Substitutions in a nanobody directed at barstar

The target is barstar, the barnase inhibitor, from Rhodanobacteraceae.

Target sequence: MSAPLPLLADPARAGLYLVAAADFGALAQAAREAGLLARQVDLRGCRGKTALLRRIAEALDFPPTFGGNWDALADSLRDLGWLPAGGYVLTLLRDAPLRHGDRTFDVLLDVLEEAALAWAERGVPFWALVAMPDTAG

Starting nanobody sequence: EVQLVESGGGLVQAGGSLRLSCVASGITSISVVMAWYRQPPGNERDWVATILPGNTDYADSVKGRFTVSRDNAKNTLYLQMNSLEPEDTATYYCWDYVGNIWGQGTLVTVSS

A model of the two together, with the target as the first chain:
Amino acid sequence: MSAPLPLLADPARAGLYLVAAADFGALAQAAREAGLLARQVDLRGCRGKTALLRRIAEALDFPPTFGGNWDALADSLRDLGWLPAGGYVLTLLRDAPLRHGDRTFDVLLDVLEEAALAWAERGVPFWALVAMPDTAG
Amino acid sequence: EVQLVESGGGLVQAGGSLRLSCVASGITSISVVMAWYRQPPGNERDWVATILPGNTDYADSVKGRFTVSRDNAKNTLYLQMNSLEPEDTATYYCWDYVGNIWGQGTLVTVSS
């Protein structure tokens, strides 16, 4: 995905997307130039829900009162009052799942899209850019 | 074991339509992110369309002609292809993003 600066600031276009990890650096820089907060969330090596939630909480400086569950994550992503910005760009790194049929990452993707929708209703772009798998191996 | 199986390919004349199916087995539901790719004869695999929560993206070459959809109850991803052109000739693959699982492909041949 190639997103010019005016496009990144558009809440109607923001949301959940698959992006080559090689593009994350340029996208984060473009986001900062557009006045958005850019954060990388490194989920590689996570083996379950608890690890995923901890990595997201760390990347987004969640308060220590964070409850460590999906509902708490959804609430926190819609709040971000401790990170005031004109918009948000999350670049998420991941590896292939260790076990086929694991739905944990699907839940995360739904929560991220729901957060983007909530922010768009307030006129704020929220981008969740998730890495394409590394097919080179 | 999880498998994706495409079907619905075949020979069709230019201007015609086909609907491809991708059925998953070995899991209770396909991922919330699924995609279609195609590999024209003698060429690299090209992205066609991705369905995500809240969004569906299409390659410029197929916008307005192709529609991706899903039926979670049947564990199936669909690609409706209209106004087919000879350049659409390819083996079509479905892809489950979360599991990084590819189907074996179904051949579509569009004759002029």

All structures here are computed, and every binding outcome is inferred from them rather than measured.

1. I27L+P53F+N100D gives a large predicted loss against the starting nanobody, which remains the reference. In CDR2, P53 rests on target L16 and E113, whereas F53 meets another group, including target Y17, W127 and L129, in a different pose. D100 also gives up the contact with target P133. The bulky ring may not fit the proline's site.

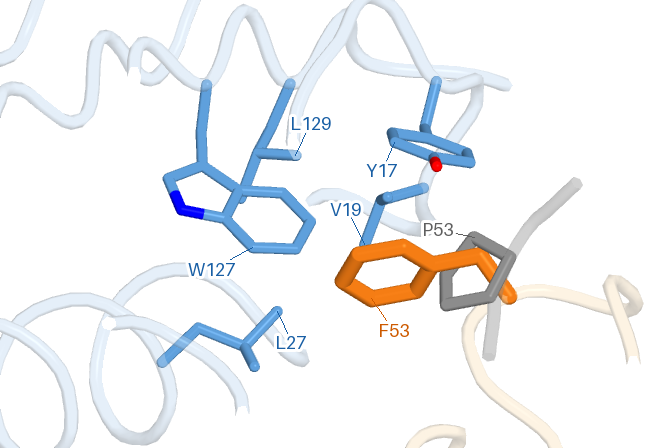
P53F near target Y17, W127 and L129, with the old binder laid onto the new pose, the old side chain gray, the new one orange and target residues blue. Here and below, any dashes link polar atoms that lie close in one sampled model; a bond that most other predictions lack is treated as absent in the text.

2. S31K+D57L+I101A is expected to reduce affinity sharply. In the reference, S31 of CDR1 hydrogen-bonds to target D106, while D57 and I101 only graze the surface. Lysine may be too long to replace that bond, but the design has no reliable pose in which to check.

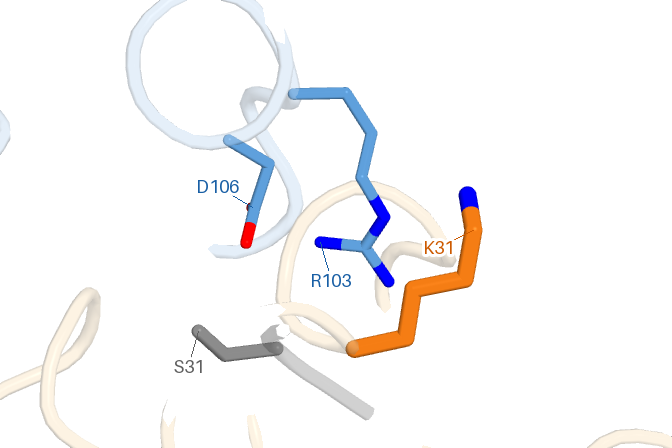
S31K near target R103 and D106, overlaid on the reference pose.

3. Y97M+N100I is predicted to bind far more weakly. Y97 in CDR3 lies against target L18, F105, L109, V130 and P133 and hydrogen-bonds to the backbone of target A131. Methionine has neither the ring nor the hydroxyl, a plausible cost, although the new complex cannot be placed with confidence.

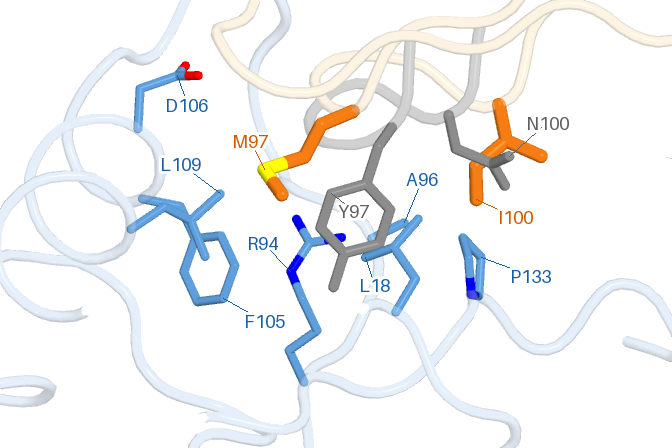
Y97M+N100I near target L18, F105 and P133, overlaid on the reference pose.

4. For I30V+Y97A+N100Q, the predicted effect is strongly negative. No dependable pose emerges. Alanine would leave the tyrosine's hydrophobic site mostly empty, though its effect cannot be separated from those of the other substitutions.

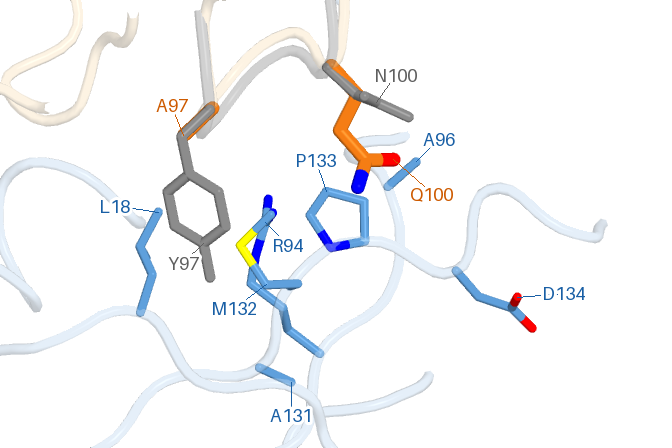
Y97A+N100Q near target L18, A131 and P133, overlaid on the reference pose.

5. S31Y+L52I+G99A is predicted to diminish binding greatly. Y31 trades the hydrogen bond to target D106 for packing against target R103. In CDR2, I52 only brushes target L16 and Y17, where leucine sat closely, perhaps because isoleucine branches nearer the backbone.

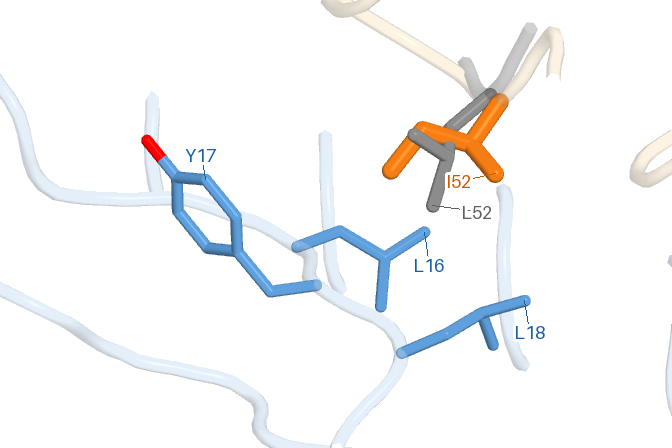
L52I beside target L16, Y17 and L18.

6. V33L+L52Y+G54R yields a predicted gain and becomes the reference. In CDR1, the longer L33 reaches target L16 and L109 as well as L18. Y52 lies on target Y17 and L18, where leucine met L16 and Y17. Glycine 54 scarcely reached the target, but arginine forms a salt bridge with target E113, touches L117 and hydrogen-bonds to the A14 backbone. Fuller hydrophobic packing and charge pairing may both help, despite a lost backbone bond from V32 to target D106.

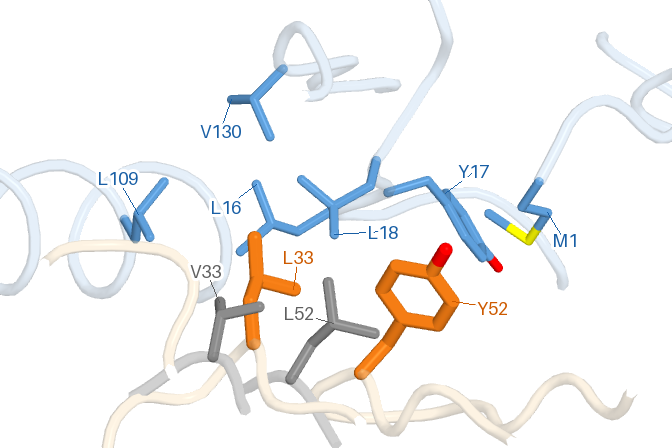
L52Y+V33L among target L16, Y17, L18 and L109.

7. Y52L+P53L+V98I brings a large predicted loss. L53 leaves target L16 for the helix bearing target L109 and D110, and the pose shifts. L33 loses target L16 and L109, while I98 keeps most of valine's contacts. Replacing the rigid proline may disturb the seating of the loops.

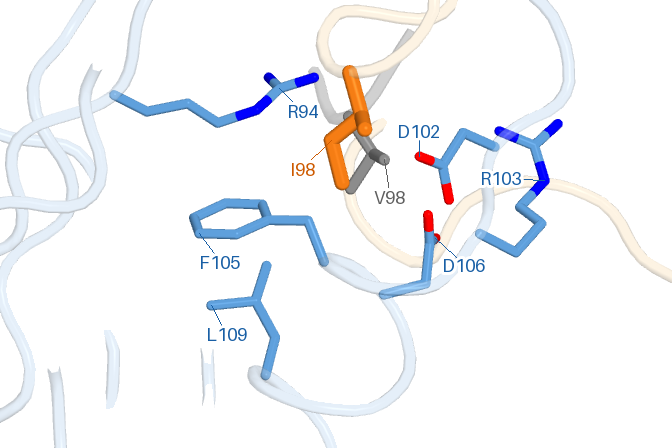
V98I beside target R94, F105 and D106.

8. S31K+D96Q+V98N is predicted to bind much more weakly. In the reference CDR3, D96 pairs with target R103 and V98 rests against target F105. The substitutions remove that charge, put a polar amide in a hydrophobic position and replace the serine that bonds to target D106. With no trustworthy pose, each is only a possible cause.

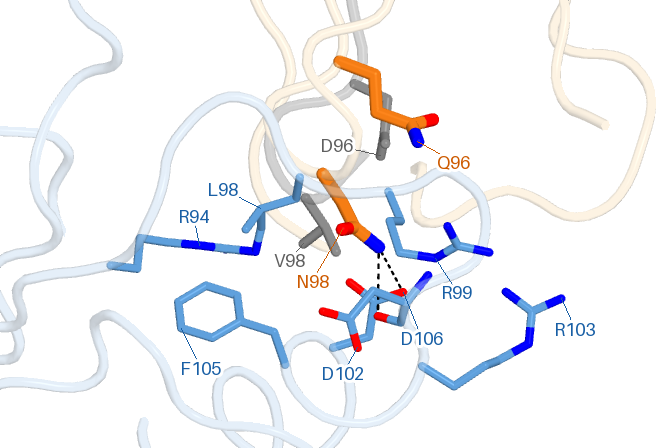
V98N+D96Q near target R94, R103 and F105.

9. Y52Q+P53H is expected to reduce affinity substantially. Q52 hydrogen-bonds to the backbone of target L16 but abandons the aromatic packing on target Y17 and L18. H53 retains only target E113, and the R54 salt bridge to that residue disappears. One new bond apparently cannot repay these losses.

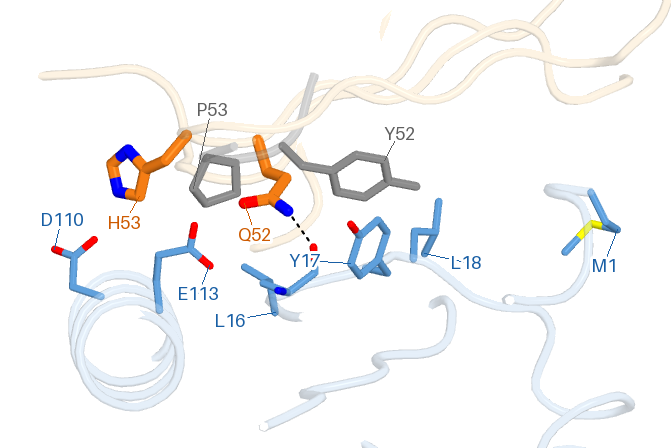
Y52Q+P53H beside target L16, Y17, L18 and E113.

10. The predicted effect of Y52L+V98I+G99D is strongly negative. In CDR3, D99 adds hydrogen bonds to target H100 and G101, but D96 loses its salt bridge to target R103. Position 52 also loses target L18, and L33 loses target L16. The added bonds at the edge seem worth less than the contacts surrendered.

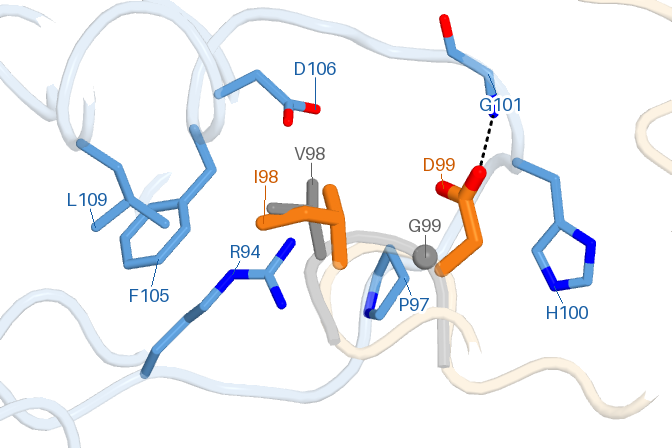
V98I+G99D near target H100, G101 and F105.

11. V32F+R54Y+G99S is predicted to diminish binding markedly. F32 in CDR1 moves from target L109 toward D106 and D110 as the pose shifts. Y54 hydrogen-bonds to target D110 and E114 but cannot form arginine's salt bridge, suggesting that this acidic helix prefers a positive partner.

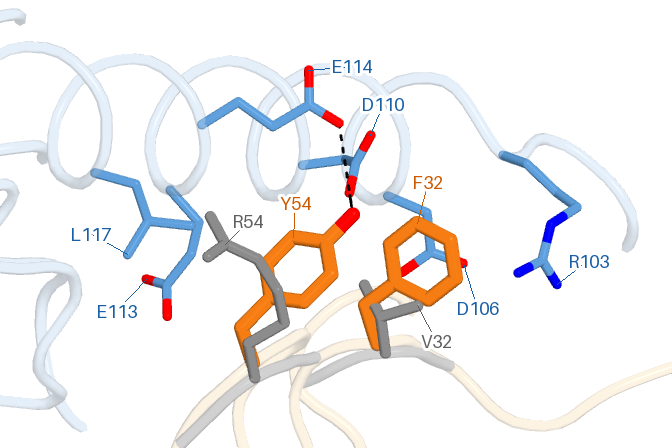
R54Y+V32F near target D106, D110, E113 and E114, with the old binder laid onto the new pose.

12. With Y52E+Y97V, the predicted loss is large. E52 still touches target Y17 and bonds to the L18 backbone. V97 keeps only target L18 and P133 from tyrosine's broad set of partners, so it is probably too short to fill the site.

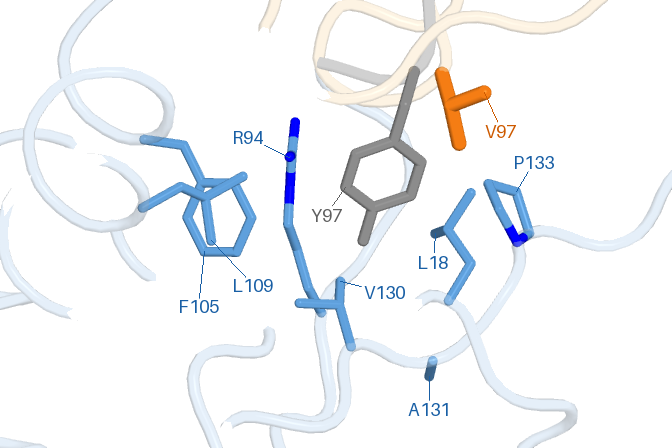
Y97V among target L18, F105, A131 and P133.

13. P53R+N55V is expected to reduce affinity severely. It removes the proline lying on target L16 and E113, along with the CDR2 amide that hydrogen-bonds to target Y17. The resulting pose is too uncertain to show what the new side chains do.

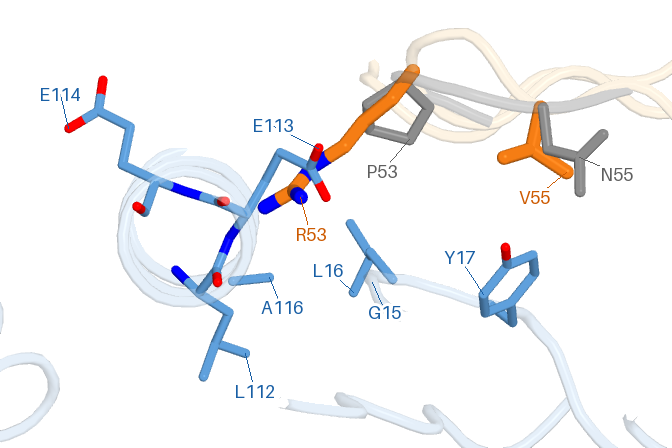
P53R+N55V near target L16, Y17 and E113, overlaid on the reference pose.

14. V32I+R54Y is predicted to bind far more weakly. I32 keeps target L109 and gains a backbone bond to target D106. Y54 still covers target E113 and L117, but without the salt bridge or the bond to target A14. As in design 11, arginine's charge may be missed, although position 32 changes both times.

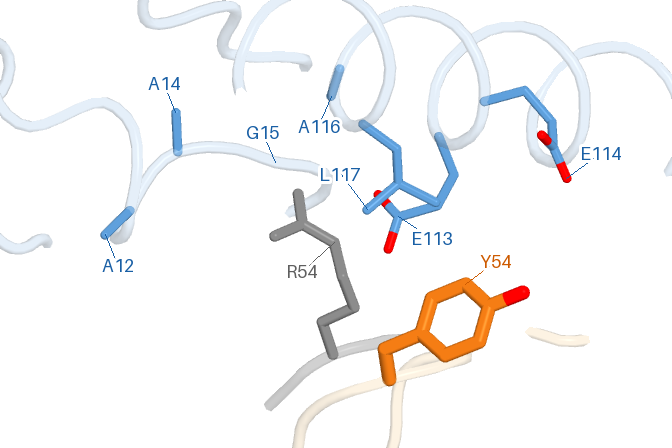
R54Y beside target A14, E113 and L117.

15. I27V+N55H is expected to enhance affinity, and both substitutions pass into the reference. N55 bonded only to target Y17. H55 stays against that ring while hydrogen-bonding to target E113 and the L16 backbone, linking helix and strand. V27 in CDR1 draws back from target R103, and V32 regains its backbone bond to target D106. Histidine's two ring nitrogens suit such bridging, though neither substitution is tested alone.

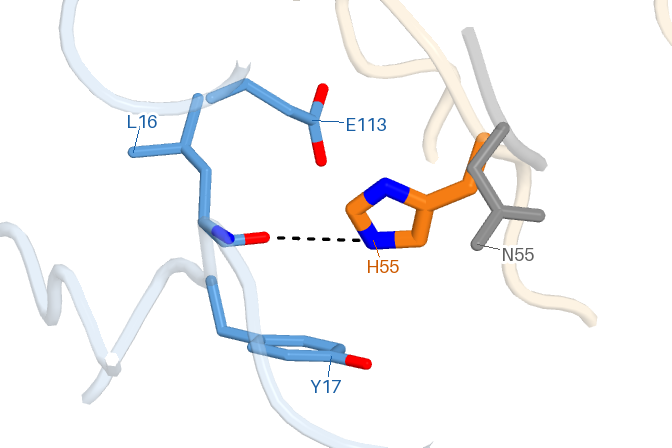
N55H beside target L16, Y17 and E113, with the old binder laid onto the new pose.

16. Y97M+I101N has a strongly negative predicted effect. M97 makes a backbone bond to target R94 but loses target F105, L109, V130 and the A131 bond. N101 no longer holds target H100. The result again suggests that a flexible hydrophobic chain cannot stand in for tyrosine.

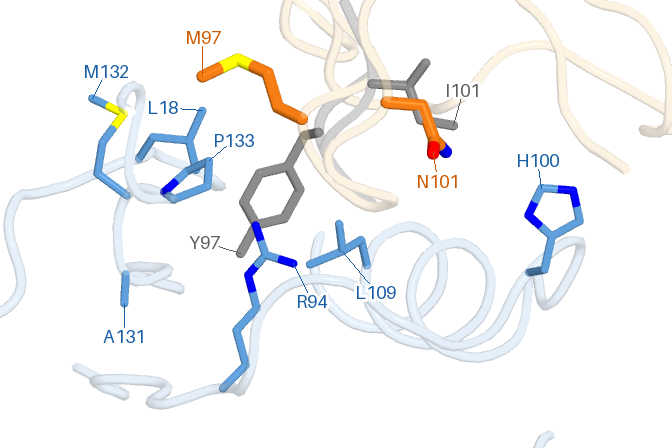
Y97M+I101N near target L18, H100, A131 and P133.

17. Y52L+P53L+G99D produces a large predicted loss. L52 gives up target Y17 and the bond to the L18 backbone, L53 leaves target L16, and H55 loses its hold on both target L16 and Y17. A new salt bridge from D99 to target R103 apparently cannot offset this loosening of CDR2 from the strand.

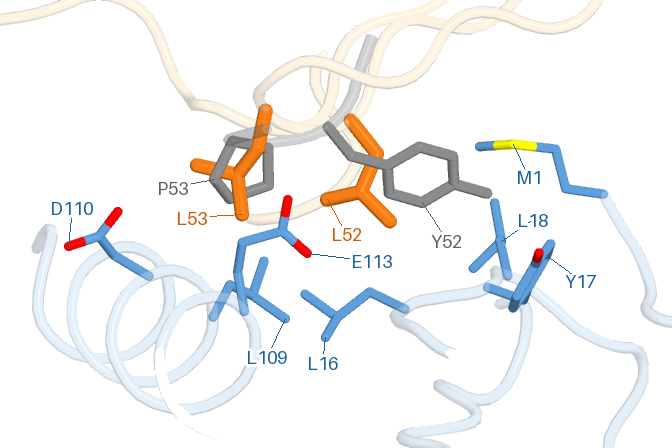
P53L+Y52L beside target L16, Y17, D110 and E113.

18. V27F+V32T+L33F is predicted to diminish binding greatly. F27 reaches target R103 and F33 adds target L16, Y17 and V130, yet T32 loses its backbone bond to target D106 and Y52 its bond to target L18. The larger rings may gain contact at the cost of displacing their neighbors, but the contacts do not settle the cause.

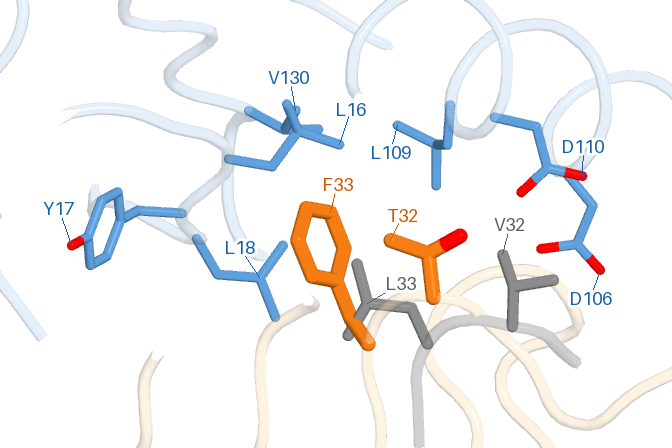
L33F+V32T among target L16, L18, D106 and L109.

The best design overall is design 15, which carries I27V+V33L+L52Y+G54R+N55H and is predicted to bind far more tightly than the starting nanobody.

Final sequence: EVQLVESGGGLVQAGGSLRLSCVASGVTSISVLMAWYRQPPGNERDWVATIYPRHTDYADSVKGRFTVSRDNAKNTLYLQMNSLEPEDTATYYCWDYVGNIWGQGTLVTVSS

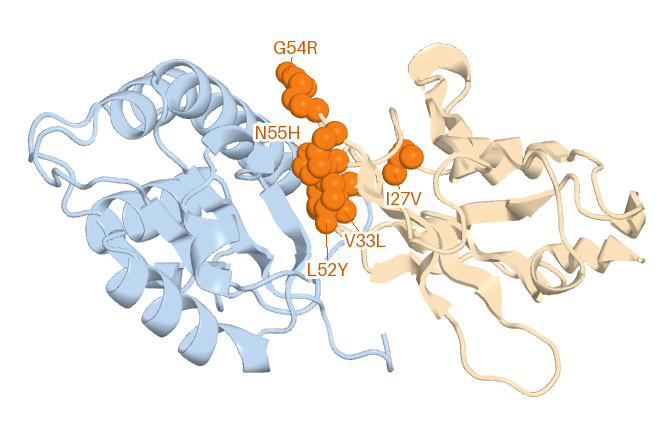
The final complex, with the target pale blue, the binder pale orange and side chains that differ from the start as orange spheres.

The predictions favor a binder that covers the hydrophobic patch around target L18, F105 and L109 with tyrosine at 97, supported by W95 and the moderately sized aliphatic side chains V32, L33 and V98. Along the target's L16 to L18 strand and neighboring acidic helix, they favor an aromatic Y52, a compact P53, a positive R54 and a hydrogen-bonding H55. In the final model, R54 pairs with target D110 and E114, while a small polar S31 bonds to target D106 and an acidic D96 pairs with target R103.

Because the substitutions come in groups, these preferences are inferences. The predictions argue against replacing Y97, P53, Y52 or R54, against bulky residues at 31 to 33, and against trading established packing and salt bridges for extra contacts at the edge.